Interviewer: How does the starting nanobody sit on its target, a heavy metal transporter from Nocardia?

Target: MSTATFSVDGLHCEGCVNTVEQSISAIPDVRSVRVDLDIKGTSTVTVDADHDMKPDEIQRALDSGGNFTVV

Starting design: QWQLVESGGGLVQAGGSLRLSCTASGFTGSIISEGWYRQTAGNEREWVAFILSSGIIYYADSVKGRFTISRDNAKNTVYLQMNSLKPEDTAVYYCAAKDRANLGDYHWGQGTPVTVSS

The predicted pose of the binder on its target:
């Protein structure tokens, strides 16, 4: 079990939180996703998974959900 | 409650091929990812190949180039074509799916044993 935290731009509403959670939860080995929403800045996304998650894996998953950028 | 039913496992010689099938029945939610884990005795399950509802496909490094995952949405069935099988591919293969209603857990099939003999 690994926990990784990512800063993500582009979350401007509560509906974006659901989209990000679903997109990342679909990656194999992901057990939970938590989003600390900051509409005015970068939001913090915490991912618990069975392997070390890399920023590019997160970015690929988010590309299908909208204009979200891992920073 | 919905269920995953696997089929297609068996005994095969090294270099051979098998195709596994996983059909979802009784489904009432939206599947966001679906794929395969495998487990050898005394080890944790490891993911093998997954296809996401977005169309993104993941393969474990150990199977890239040999295994192909595909989906038939009309049949609610995911296939794993396993080519160039090796003895180290011997495991129980589990279908796994995650739906939007329960993002924390996989739904698991019963498992289908695959044995690759030298």
């Amino acid at each position: 079990m690994s926990t990784a935290t990512f800063s993500v731009d582009g979350l401007h509403c509560e509906g974006c939180v659901n989209t990000v959670e679903q997109s990342i939860s679909a990656i194999p080995d992901v057990r939970s996703v938590r989003v600390d929403l900051d509409i005015k800045g970068t939001s913090t996304v915490t991912v618990d998974a069975d392997h070390d998650m890399k920023p590019d894996e997160i970015q690929r998953a988010l590309d299908s959900g909208g204009n979200f950028t891992v920073v | 409650q919905w269920q995953l039913v696997e089929s297609g496992g068996g005994l095969v010689q090294a270099g051979g091929s098998l195709r596994l099938s996983c059909t979802a029945s009784g489904f009432t939610g939206s599947i966001i990812s679906e794929g395969w884990y495998r487990q050898t005795a005394g080890n944790e399950r490891e993911w093998v190949a997954f296809i996401l509802s977005s169309g993104i496909i993941y393969y474990a490094d150990s199977v890239k180039g040999r295994f192909t995952i595909s989906r038939d949405n009309a049949k609610n069935t995911v296939y794993l074509q396993m080519n160039s099988l090796k003895p180290e591919d011997t495991a129980v293969y589990y279908c796994a799916a995650k739906d939007r209603a329960n993002l924390g857990d996989y739904h698991w099939g019963q498992g289908t044993p695959v044995t690759v003999s030298s």

Designer: It covers the target's Ile27 to Val30 loop and the preceding helix. Binder Trp47, Phe50 and Tyr58 surround target Pro28, while Tyr37 and Tyr106 hydrogen-bond to target Asp29. Binder Ser33 and Lys98 bond to the target backbone. Numbering is sequential along each chain. All structures and outcomes here are model predictions, and experiments might disagree.

Interviewer: What does the first binder swap, Tyr58Phe, do?

Designer: It is expected to enhance affinity greatly, and becomes the baseline. This CDR2 ring loses its hydroxyl, stays against target Ile27 and Pro28, and adds Glu57. Binder Leu103 loses target Glu21 and Gln22, so the contacts don't readily explain so large a gain.

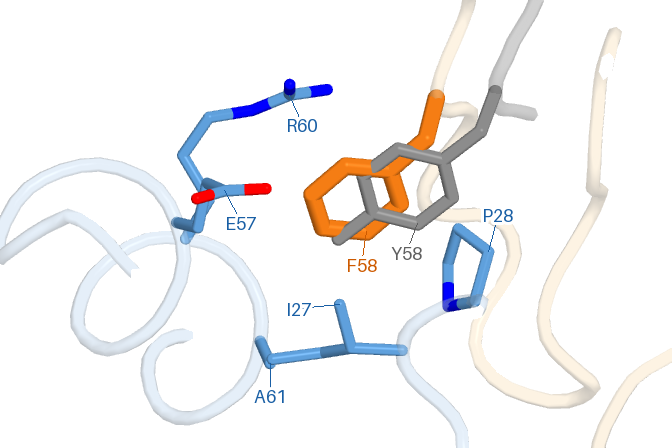
Tyr58Phe, with the old side chain gray, the new one orange, and target residues including Ile27, Pro28 and Glu57 blue. Dashes in these pictures mark polar contacts in a single prediction; the text follows the consensus of the predictions, so the two can differ.

Interviewer: What about Ser33Thr, Lys98Gly, Leu103Val and Gly104Gln together?

Designer: That step is far inferior by the score, with no reliable placement on the target. Glycine cannot replace the CDR3 lysine's hydrogen bonds to the backbone of target Ser25 and Val30, though any of the four swaps could contribute.

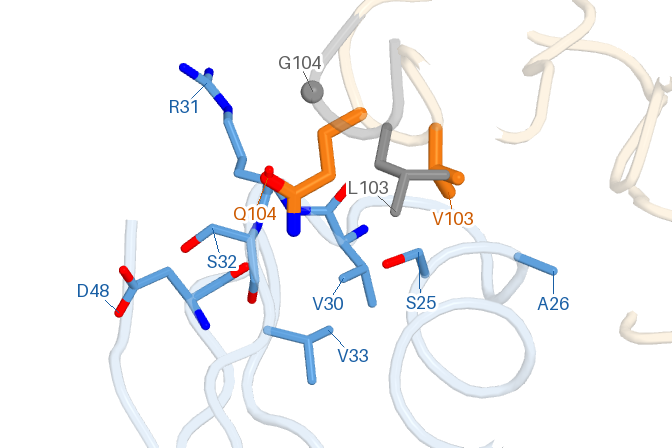
Leu103Val and Gly104Gln, overlaid on the earlier pose, near target Ser25 and Arg31.

Interviewer: And Ile56Arg with Leu103Phe?

Designer: The pair is expected to reduce affinity sharply, and the binding geometry becomes uncertain. Binder Ile56 grazes target Arg60, so arginine may bring like charges together. Phenylalanine may also crowd the spot where leucine meets target Ser25.

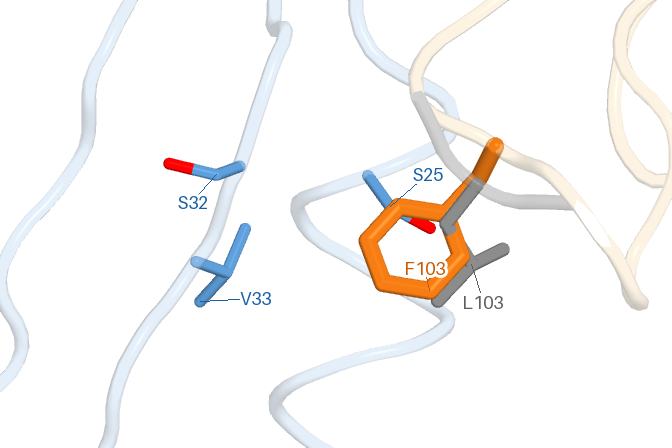
Leu103Phe beside target Ser25, Ser32 and Val33.

Interviewer: How do Leu52Gly and Leu103Val fare?

Designer: They are inferior by the score. Valine still meets target Ser25, but glycine in CDR2 gives up most of the contact with target Ala26, plausibly leaving a gap. Binder Tyr37 also loses its bond to the target's Asp29 backbone.

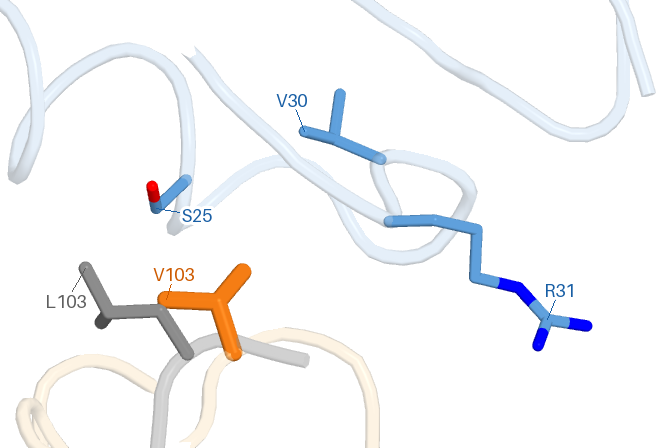
Leu103Val with target Ser25, Val30 and Arg31.

Interviewer: What comes of Phe50Arg, Ser54Tyr, Ile57Tyr and Lys98Tyr?

Designer: A large reduction in affinity is expected, and no dependable complex emerges. The swaps remove a ring against target Pro28 and side chains that bond to target Ser64, Ser25 and Val30. Their effects can't be separated.

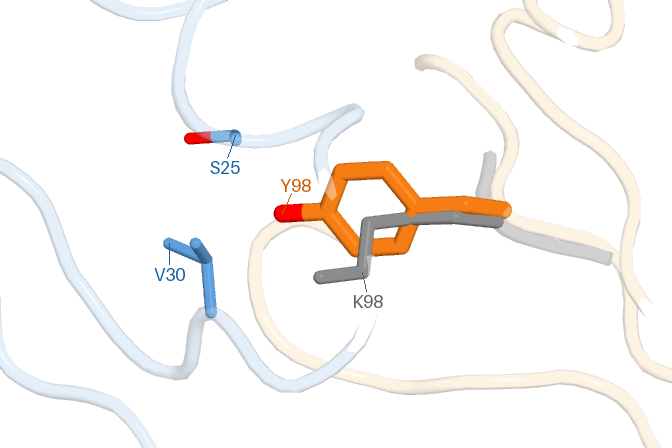
Lys98Tyr, overlaid on the earlier pose, near target Ser25 and Val30.

Interviewer: Take Leu52Val, Ile57Leu, Arg100His and Leu103Asn.

Designer: By the score, that is far inferior. Binder position 57 loses its backbone hydrogen bond to target Arg60, and histidine drops arginine's hold on target Gln22. CDR3 forms new bonds to the backbone of target Arg31 and Val33, apparently without compensating.

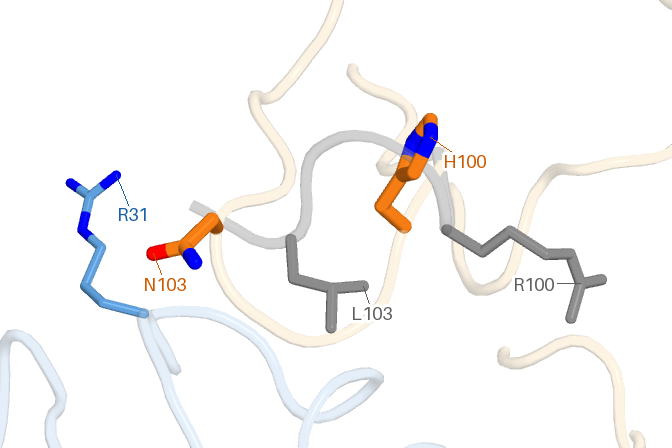
Leu103Asn and Arg100His near target Arg31, with the old binder overlaid on the new pose.

Interviewer: And Phe50Leu, Ser54Arg, Phe58Leu and Arg100Gly?

Designer: They are expected to reduce affinity greatly, leaving the binder without a clear position. Two rings around target Pro28 become smaller leucines, and glycine cannot reach target Gln22 as arginine does. Either loss could matter.

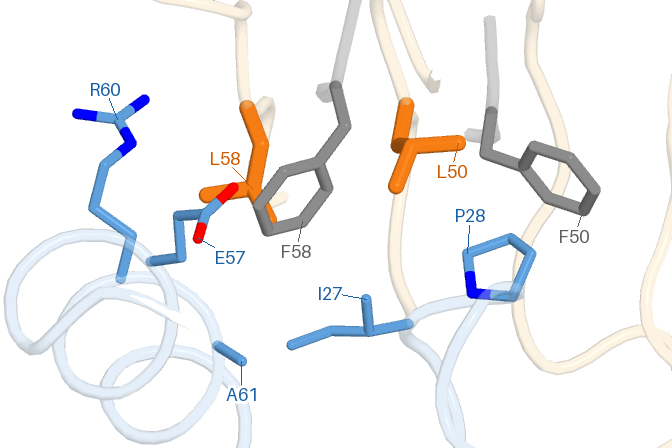
Phe58Leu and Phe50Leu around target Ile27, Pro28 and Glu57.

Interviewer: What does Ile32Leu do alone?

Designer: It is about level by the score, so the baseline stays. This CDR1 side chain trades target Ser25 and Ala26 for Gln22 on the same helix, suggesting that either hydrophobic shape fits.

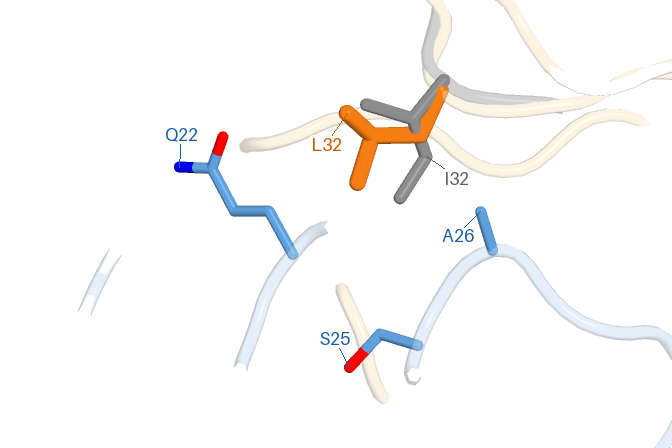
Ile32Leu beside target Gln22, Ser25 and Ala26.

Interviewer: And Ser33Ile?

Designer: That swap is far inferior by the score, with no trustworthy pose. The CDR1 serine nestles against target Ala26 and bonds to its backbone. Isoleucine is bulkier and lacks a hydroxyl, so it probably spoils both the fit and the bond.

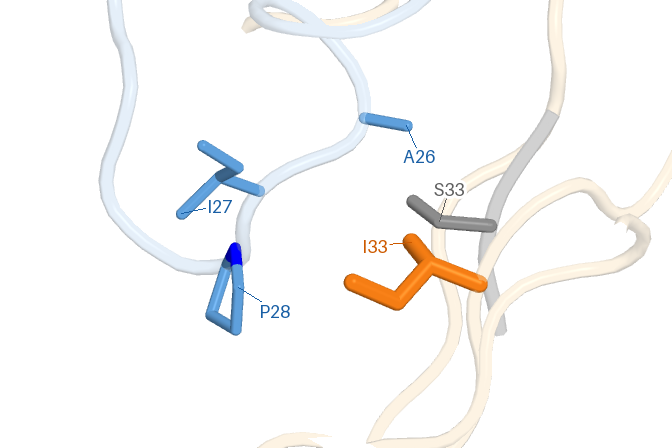
Ser33Ile near target Ala26, Ile27 and Pro28.

Interviewer: How about Ile32Leu, Leu52Phe, Ser53Arg and Ile56Val?

Designer: This step is expected to enhance affinity, and all four swaps enter the baseline. Phe52 reaches beyond target Ala26 to Ile27 and Ala61, a nonpolar patch suited to a ring. Val56 settles against target Arg60 and Leu32 against target Gln22, while Arg53 makes no lasting contact. Fuller packing may explain the gain, but no single swap can take credit.

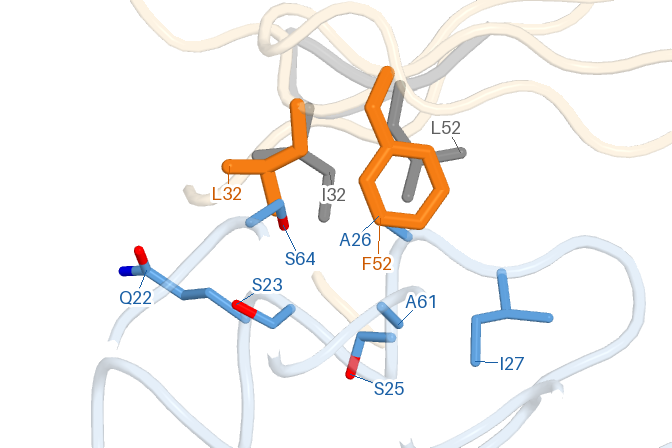
Leu52Phe and Ile32Leu with target Gln22, Ala26, Ile27 and Ala61.

Interviewer: What happens with Phe50Met?

Designer: It is inferior to the new baseline by the score. Methionine still touches target Pro28, but a flexible chain probably matches proline less well than a flat aromatic face does.

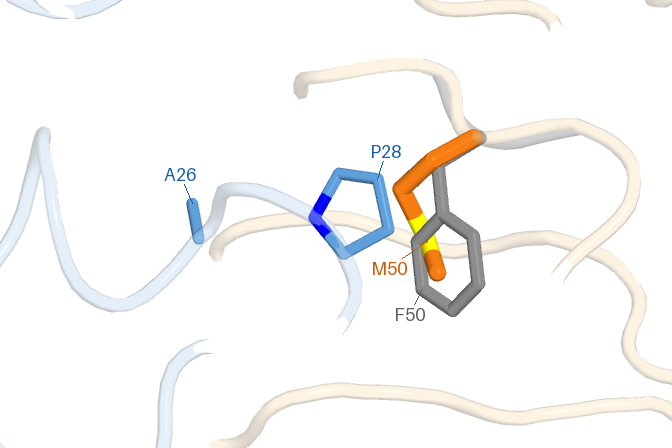
Phe50Met beside target Ala26 and Pro28.

Interviewer: And Phe50Tyr?

Designer: Tyrosine is expected to reduce affinity greatly. The ring still meets target Pro28, while binder Arg100 stops resting on target Gln22 and a few contacts appear elsewhere. Those shifts hardly explain the size of the drop; perhaps the added hydroxyl is poorly accommodated.

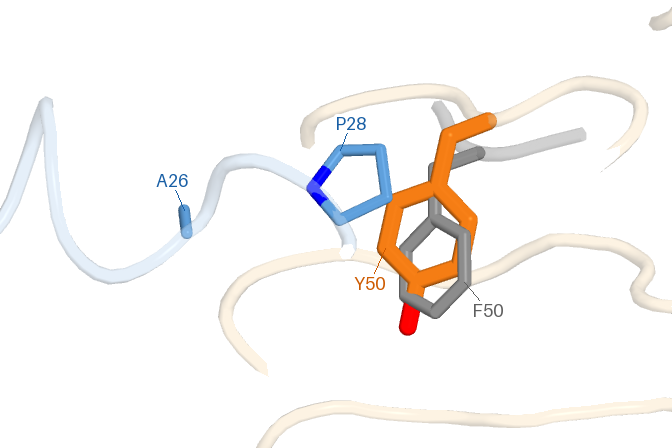
Phe50Tyr beside target Ala26 and Pro28.

Interviewer: What of Leu32Ile, Ser33Gly, Phe58Tyr and Lys98Arg?

Designer: The combination is far inferior by the score, and its placement is unresolved. Glycine removes the hydroxyl that bonds to target Ala26. Arginine keeps lysine's charge but may not fit against the target's Val30 backbone.

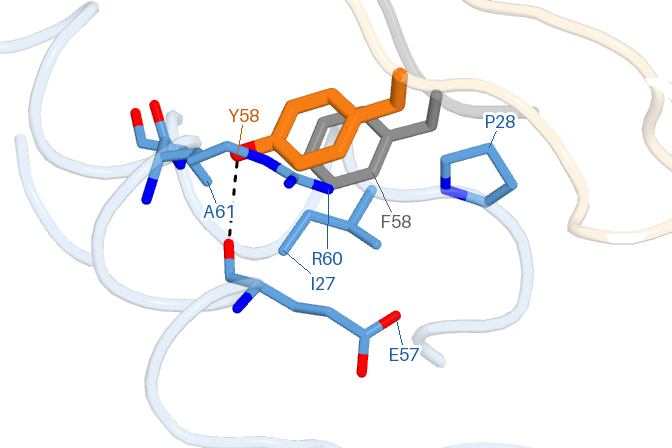
Phe58Tyr among target Ile27, Pro28, Glu57 and Ala61.

Interviewer: And Phe58Tyr with Gly104Asn?

Designer: That pair is superior by the score and becomes the baseline. Tyrosine keeps the ring's contacts and adds hydrogen bonds to the backbone of target Glu57 and Ala61, while Asn104 only brushes target Arg31 and Ser32. The starting tyrosine lacks those bonds, so the altered surroundings may now suit its hydroxyl, though asparagine could also contribute.

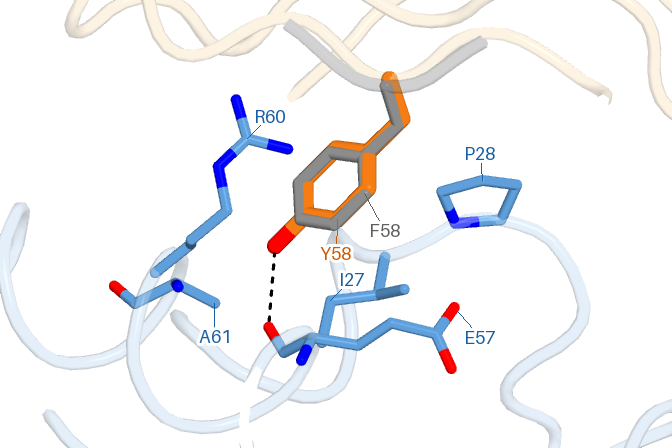
Phe58Tyr among target Ile27, Pro28, Glu57 and Ala61.

Interviewer: How do Phe52Trp, Tyr58Met, Arg100Tyr and Asn104Asp compare?

Designer: They are expected to reduce affinity steeply. Tryptophan adds contacts with target Ser23 and Ser64, but methionine loses target Ile27, Pro28 and both of tyrosine's hydrogen bonds. Binder Lys98 also releases target Val30. The losses seem to outweigh the additions.

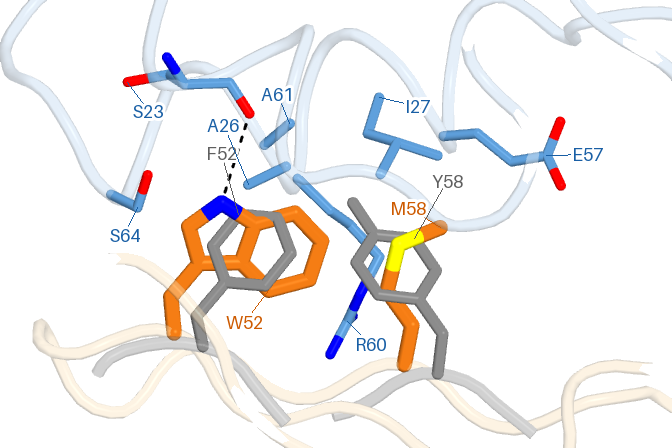
Phe52Trp and Tyr58Met with target Ser23, Ile27, Glu57 and Ser64.

Interviewer: And Phe52His with Lys98Leu?

Designer: Far inferior by the score, with no convincing arrangement of the complex. Histidine may be too polar for the patch at target Ala26, Ile27 and Ala61, and leucine's side chain cannot bond to target Ser25 or Val30.

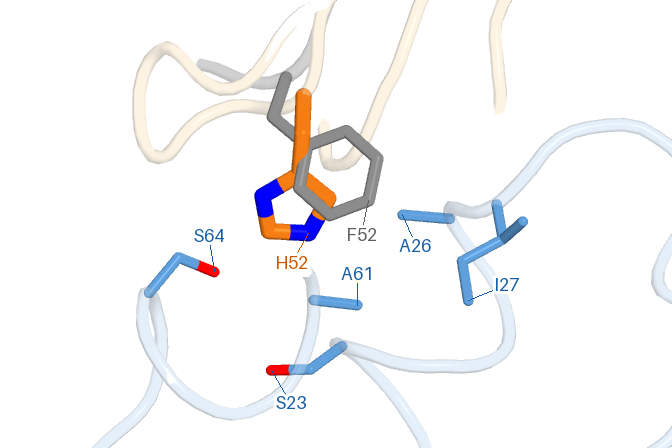
Phe52His, overlaid on the earlier pose, near target Ala26, Ile27 and Ala61.

Interviewer: Which design is best overall?

Designer: The baseline from the Phe58Tyr and Gly104Asn step, which is far superior to the start by the score. It carries Ile32Leu, Leu52Phe, Ser53Arg, Ile56Val and Gly104Asn, with position 58 back at tyrosine.

Final design: QWQLVESGGGLVQAGGSLRLSCTASGFTGSILSEGWYRQTAGNEREWVAFIFRSGVIYYADSVKGRFTISRDNAKNTVYLQMNSLKPEDTAVYYCAAKDRANLNDYHWGQGTPVTVSS

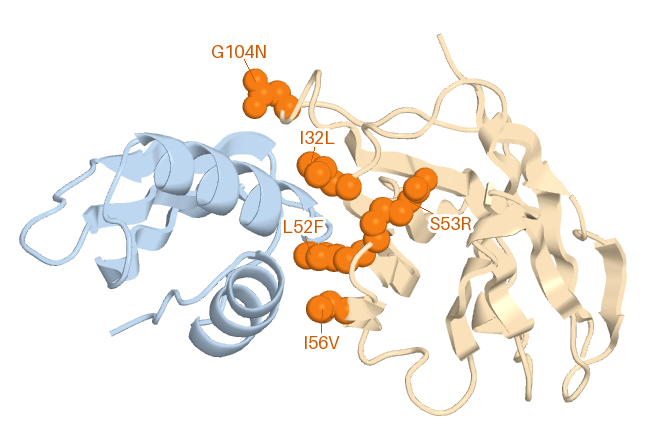
The final complex, with the target pale blue, the binder pale orange and side chains that differ from the start as orange spheres.

Interviewer: So what does this target want from a binder?

Designer: The predictions favor aromatic rings around target Pro28 and the adjoining nonpolar patch, supplied by binder Trp47, Phe50, Phe52 and Tyr58. Position 50 prefers phenylalanine to methionine or tyrosine, whereas the choice between phenylalanine and tyrosine at 58 appears to depend on context.

They also favor hydrogen bonds to the target backbone, from a small Ser33, a long Lys98, and Tyr37 and Tyr106. Binder Arg100 and Leu103 cover the helix around target Gln22, where binder position 32 accepts leucine or isoleucine. The predictions argue against bulk at 33, removing the rings, or replacing Lys98: every variant without that lysine loses a reliable pose, although always alongside other swaps.